The target was a bacterial RNA pyrophosphohydrolase.

Target sequence: MMKFRPNVAAVILNQHGDKILMFHRVDGRRKGWQFPQGGVDPGETEEQAILRELNEEIGTNNVKILKQSSKRTRYQFPKAVLKRMQQKNRWRKYWGQEQRWFLIQLNQGTETLSLSNKGHKQEFDRFKWMRPKVGLRKVVRFKRKAYRKGLKRLGVI

Starting nanobody, numbered sequentially along the chain: EVQLVESGGGLVQPGGSLRLSCTTSTSIFSLNVLGWYRQAPGKQRELVASILDDGLLIYADSMKGRFTISRDNARNTVFLEMNNLTTEDTAVYYCNAIRLLRGGRFEDYWGQGTQVTVSS

Predicted complex (target, then binder):
Amino acid sequence: MMKFRPNVAAVILNQHGDKILMFHRVDGRRKGWQFPQGGVDPGETEEQAILRELNEEIGTNNVKILKQSSKRTRYQFPKAVLKRMQQKNRWRKYWGQEQRWFLIQLNQGTETLSLSNKGHKQEFDRFKWMRPKVGLRKVVRFKRKAYRKGLKRLGVI
Amino acid sequence: EVQLVESGGGLVQPGGSLRLSCTTSTSIFSLNVLGWYRQAPGKQRELVASILDDGLLIYADSMKGRFTISRDNARNTVFLEMNNLTTEDTAVYYCNAIRLLRGGRFEDYWGQGTQVTVSS
């Protein structure tokens, strides 16, 4: 049976509502831009998970949640990614991810973000405000359809 | 313009309870997010609880199940019930409302705040 890892993703809007904050993975290439995201731990609600992931990955959970998507999105991992993940015990059973999307506004400016946080592996090395179309073009291809669908469901595009 | 008026703050002993109210000048159905924030002296304003128009409830982890957000749509009122208060809960509590507009724009409204002081 194909299983999808429960996951949450954050789309962070600027004050004007016209740009989203994109984050570049530490081991990423030119298309290594993404949203903050992570798995839902046992006993956690999806909203608890996204707040925890924001605190771990970008150093703050001082945010407004503006909207959640009414439906989740799924994507499968490509074979190459799947092989790397199957070599890691915690990911061995998952064929892809199933994501709930959250529209977020930071309560403070990006100068308060921290990408290197104690006790947590650094996920991102930089961030940039981008128009949604620009951001989508910088995402790895196998995530792009799911990201586009998530943005549409949040009313960003 | 949406006006938000808080009430119910005051001085309370540790272990006590308070119920904050926030009345909106418009129908709650026209607002997409309603919430309570607090700001202690020298600290950043932080979320306490919020409720989205689809009914999603969001609570800050530090509440430990002590606070409950709710709303009365007929009275255009949002509540924060606070139980088992400690001195760390001393802050100005602010009502917040957000109206989502087309194209990703939004309007952000704040009340003037109500003081909650927990002191023995």

Nothing was measured in a lab, so every structure and outcome here is a computed prediction.

With Leu52→Arg in the binder's CDR2, the modelled complex seemed far more loosely bound. The leucine had rested against target Lys67, whereas the arginine variant could not be placed reliably. Putting a positive charge beside a lysine may have turned a nonpolar contact into repulsion.

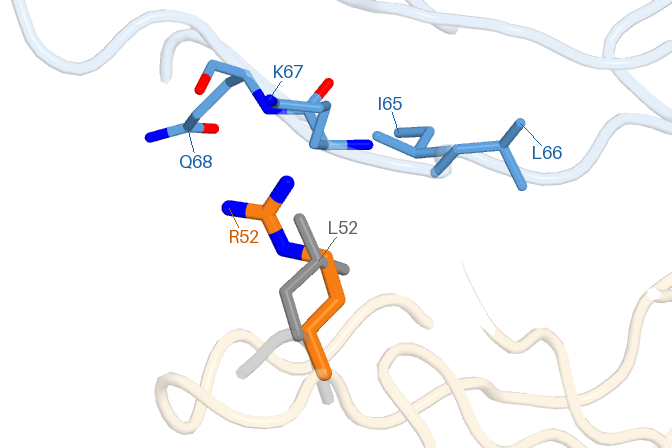
Leu52→Arg near target Ile65, Leu66, Lys67 and Gln68, with the old side chain gray, the new one orange and target residues blue. Here and below, any dashes link polar atoms that lie close in one sampled model; the text follows the consensus of the predictions, so the two can differ.

My read on Ile58→Val + Asn96→Gln + Leu100→Val + Arg105→Met was a large loss in predicted affinity. In the parent, Ile58 had leaned on target Ile65 and Leu100 on target Leu66 and Lys67, while Asn96 only grazed target Lys64 and Arg105 brushed target His16 and Gly17. No convincing binding mode remained. Shortening two hydrophobic side chains could have hurt, but no single substitution could be blamed.

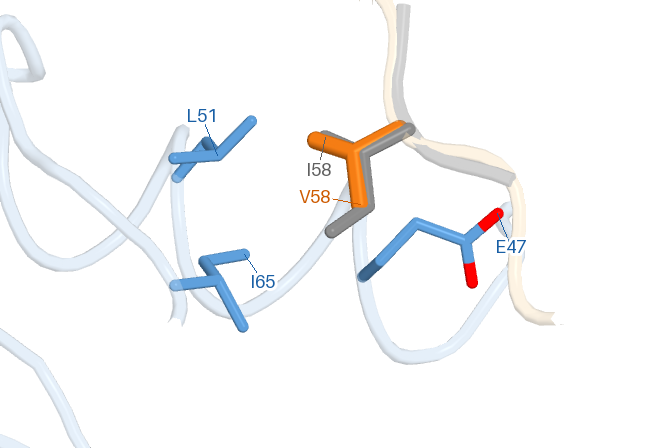
Ile58→Val beside target Glu47, Leu51 and Ile65.

Leu56→Asp left the nanobody a much weaker predicted binder. This CDR2 leucine had lain against target Gln68, and without it the binder's placement became uncertain. Aspartate removed nonpolar surface and brought a negative charge near target Glu47, either of which might have been costly.

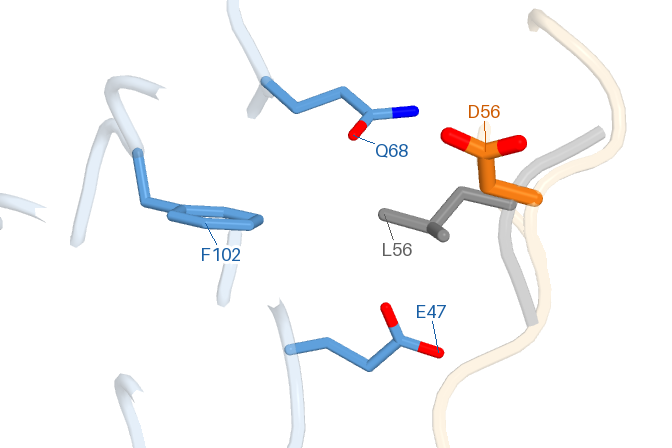
Leu56→Asp overlaid on the parent's pose, with target Glu47, Gln68 and Phe102.

In the Phe106→Ile mutant, predicted target binding was enhanced. Both side chains at this CDR3 position contacted target Leu66 and Gln105, and binder Leu100 actually lost its contact with target Lys67. The contacts did not explain the gain, though the smaller, branched residue may have fitted more comfortably. This variant became the parent.

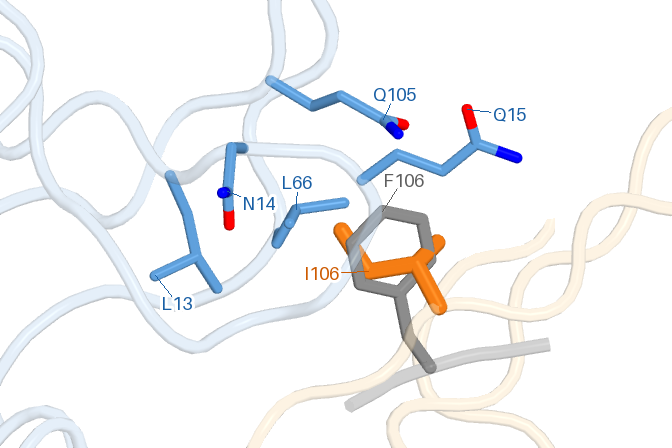
Phe106→Ile among target Leu13, Gln15, Leu66 and Gln105.

With Asn96→Ser, the complex was predicted to be much more loosely bound. Asparagine and serine alike only skimmed target Lys64, so the interface offered no clear reason. Asn96 sat at the base of CDR3 and perhaps helped support that loop.

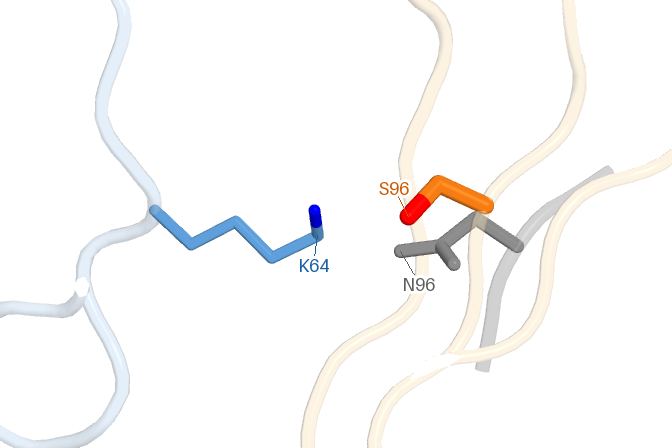
Asn96→Ser next to target Lys64.

For Asp54→Glu in CDR2, the prediction was a steep drop in affinity. Aspartate had hydrogen-bonded to target Gln68, while the glutamate variant had no dependable pose. Since the charge was unchanged, I suspected that the extra methylene spoiled the geometry of that bond.

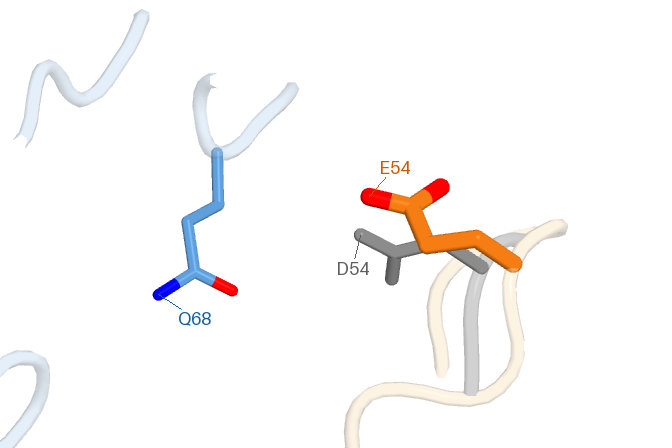
Asp54→Glu next to target Gln68.

Leu57→His + Ile98→Val + Ile106→Gln + Asp108→Gln made for a far weaker binder in the model. In the parent, Leu57 had grazed target Glu47, Ile98 had contacted target Lys64 and Leu66, Ile106 had met target Leu66 and Gln105, and Asp108 had formed a salt bridge with target Lys64.

The variant docked differently: His57 hydrogen-bonded to target Asp27, Val98 touched target Ala80, Gln106 bonded to the backbone of target Lys79 and Ala80, and Gln108 just reached target Arg84. Giving up hydrophobic surface and a charge together plausibly undermined the original site.

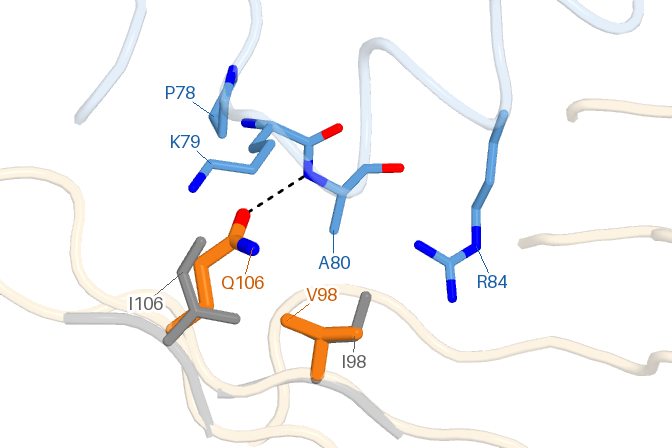
Ile106→Gln and Ile98→Val near target Pro78, Lys79, Ala80 and Arg84, with the parent overlaid on the variant's pose.

In the Leu56→Glu mutant, computed binding was sharply diminished. The leucine's contact with target Gln68 again gave way to an uncertain pose. Both acids had now fared badly here, which suggested that charge or lost hydrophobicity mattered more than length.

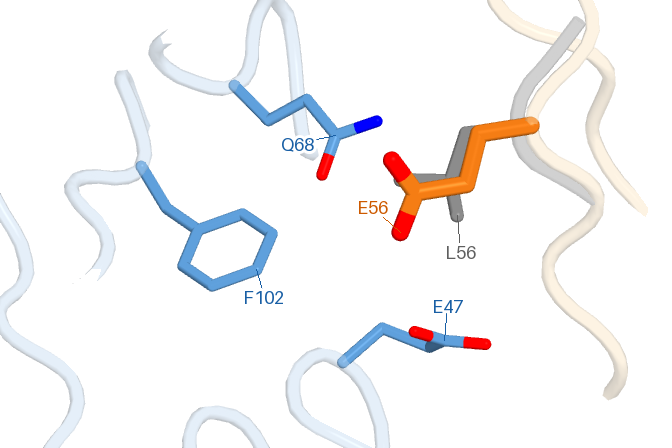
Leu56→Glu overlaid on the parent's pose, with target Glu47, Gln68 and Phe102.

With Ile106→His, the modelled complex looked looser. Histidine stayed against target Gln105 and added a hydrogen bond to it, but gave up the isoleucine's contact with target Leu66. The polar bond apparently did not make up for the hydrophobic packing.

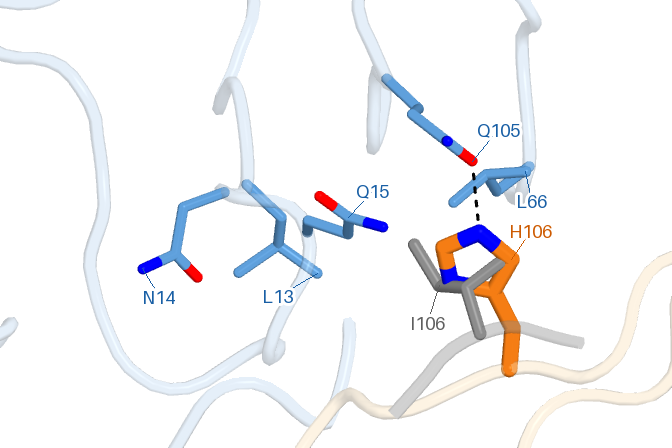
Ile106→His among target Leu13, Gln15, Leu66 and Gln105.

I read Leu57→Tyr as a loss in predicted affinity. Neither residue at this CDR2 position did more than brush target Glu47, so the contacts left the result unexplained.

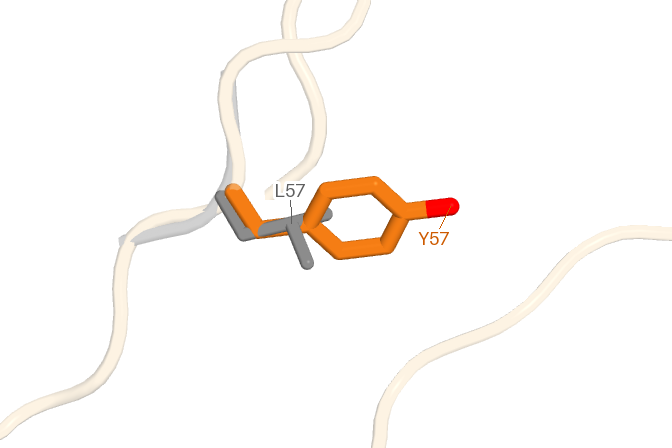
Leu57→Tyr, with no target residue close enough to be drawn.

Val33→Tyr in CDR1 left the nanobody a stronger predicted binder. Valine had contacted only target Leu66, whereas tyrosine spanned Lys64, Ile65 and Leu66, its broad ring probably covering that strand better. Binder Tyr37 gained a hydrogen bond to target Lys64, and binder Leu100 picked up target Lys67 and Leu103. In exchange, binder Ile106 came off target Leu66 and binder Asp108 lost its salt bridge. Tyr33 joined Ile106 in the parent.

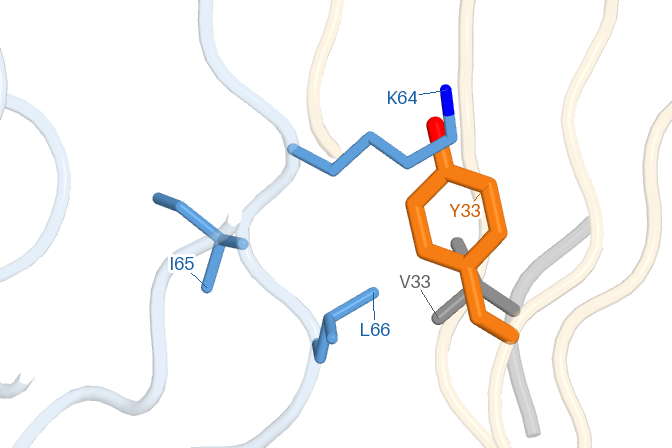
Val33→Tyr along target Lys64, Ile65 and Leu66.

In the Gly104→Met mutant, predicted binding was essentially preserved. This CDR3 glycine had made only glancing contact with target Leu13, Gly17 and Gly155, while methionine settled against Leu13, Gly17 and Val156. The cost of ordering a flexible side chain may have offset the added packing. The parent kept its glycine.

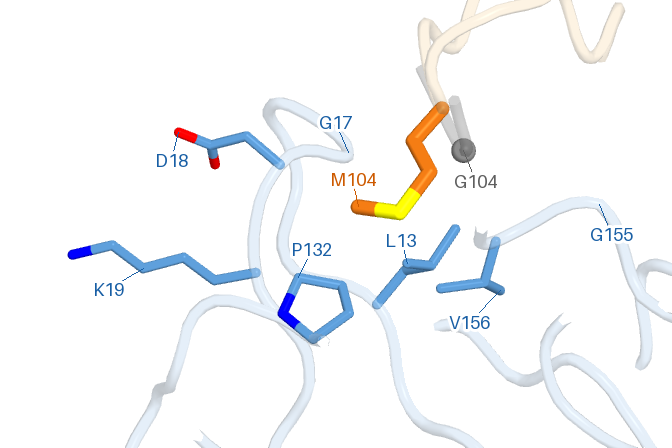
Gly104→Met near target Leu13, Gly17, Gly155 and Val156.

With Leu52→Val + Arg102→Leu + Gly104→Leu + Ile106→Val, the computed complex seemed far less tightly bound. In the parent, Leu52 had covered target Ile65, Leu66 and Lys67, and Ile106 had rested on target Leu13. Gly104 had made only its glancing contacts, and Arg102 had no steady partner. The variant lacked a trustworthy pose, possibly because two packing residues were trimmed, although the trial did not separate the effects.

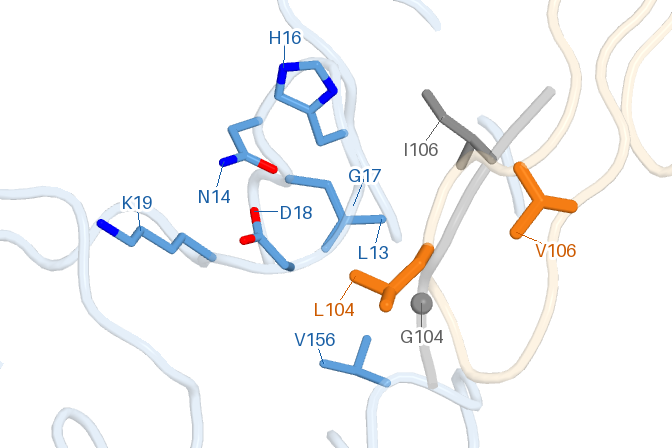
Ile106→Val and Gly104→Leu overlaid on the parent's pose, near target Leu13, His16, Gly17 and Val156.

My read on Ile58→Val + Leu100→Ile + Leu101→Gly + Gly104→Met was a gain in predicted affinity. Met104 nestled against target Leu13, Gly17, Gly155 and Val156. Nearby, binder Ile106 regained target Leu66 and Gln105 and formed a backbone-to-backbone hydrogen bond with target Gln15.

Other contacts thinned. Ile58 had pressed on target Glu47 and Ile65, but Val58 only grazed Leu51 and Ile65. Leu100 had covered target Leu66, Lys67 and Leu103, but Ile100 merely brushed the two leucines. Binder position 101 had no steady contact either way. Since Met104 alone had been neutral, the gain seemed to need at least one of its companions, perhaps through a reshaping of CDR3. All four were carried forward.

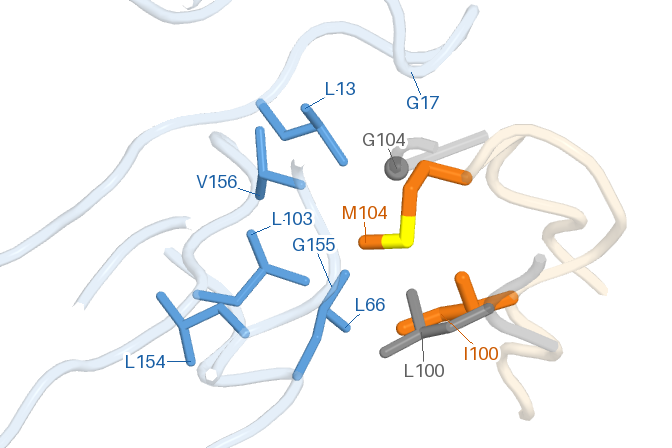
Gly104→Met and Leu100→Ile with target Leu13, Gly17, Leu66, Leu103 and Val156.

Asp54→Arg left the design a weaker binder by prediction. Aspartate had both packed against target Gln68 and hydrogen-bonded to it, whereas arginine only skimmed Gln68 and Ser70. As with glutamate, a longer side chain seemed poorly suited to this spot.

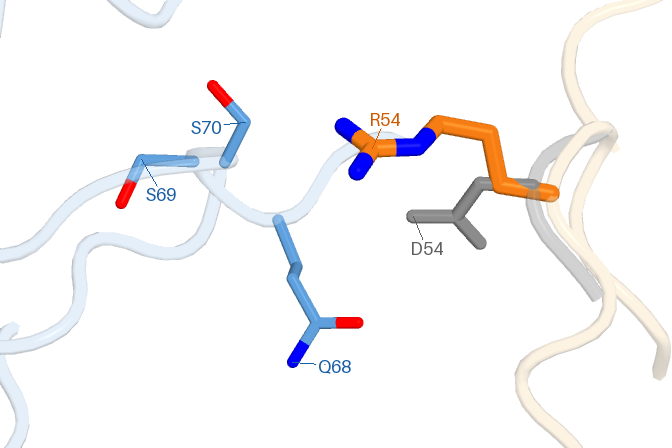
Asp54→Arg beside target Gln68, Ser69 and Ser70.

The best design overall carried Val33→Tyr + Ile58→Val + Leu100→Ile + Leu101→Gly + Gly104→Met + Phe106→Ile. It was predicted to bind far better than the starting nanobody, with a confidently modelled interface.

Final sequence: EVQLVESGGGLVQPGGSLRLSCTTSTSIFSLNYLGWYRQAPGKQRELVASILDDGLLVYADSMKGRFTISRDNARNTVFLEMNNLTTEDTAVYYCNAIRIGRGMRIEDYWGQGTQVTVSS

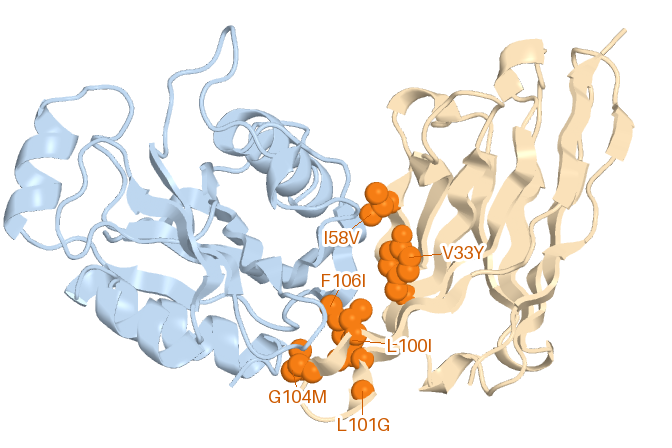
The final complex, with the target pale blue, the binder pale orange and side chains that differ from the start as orange spheres.

The predictions favored a binder that covered the target's Lys64 to Gln68 strand with aromatic and aliphatic side chains: Tyr33 and Ile98 over target Lys64 and Leu66, Leu52 across the middle, and Leu56 against target Gln68 and Glu47. Hydrogen bonds flanked that patch, from framework Tyr37 to target Lys64 and from the short Asp54 to target Gln68. Around target Leu13 and the following loop, they favored a branched hydrophobic residue, Ile106, with binder Arg105 resting on target His16 and Met104 included alongside its companion substitutions.

On the binder, they disfavored arginine at 52, acids at 56, longer charged residues at 54 and histidine at 106. Serine at 96 and tyrosine at 57 were also disfavored, even though those positions hardly met the target.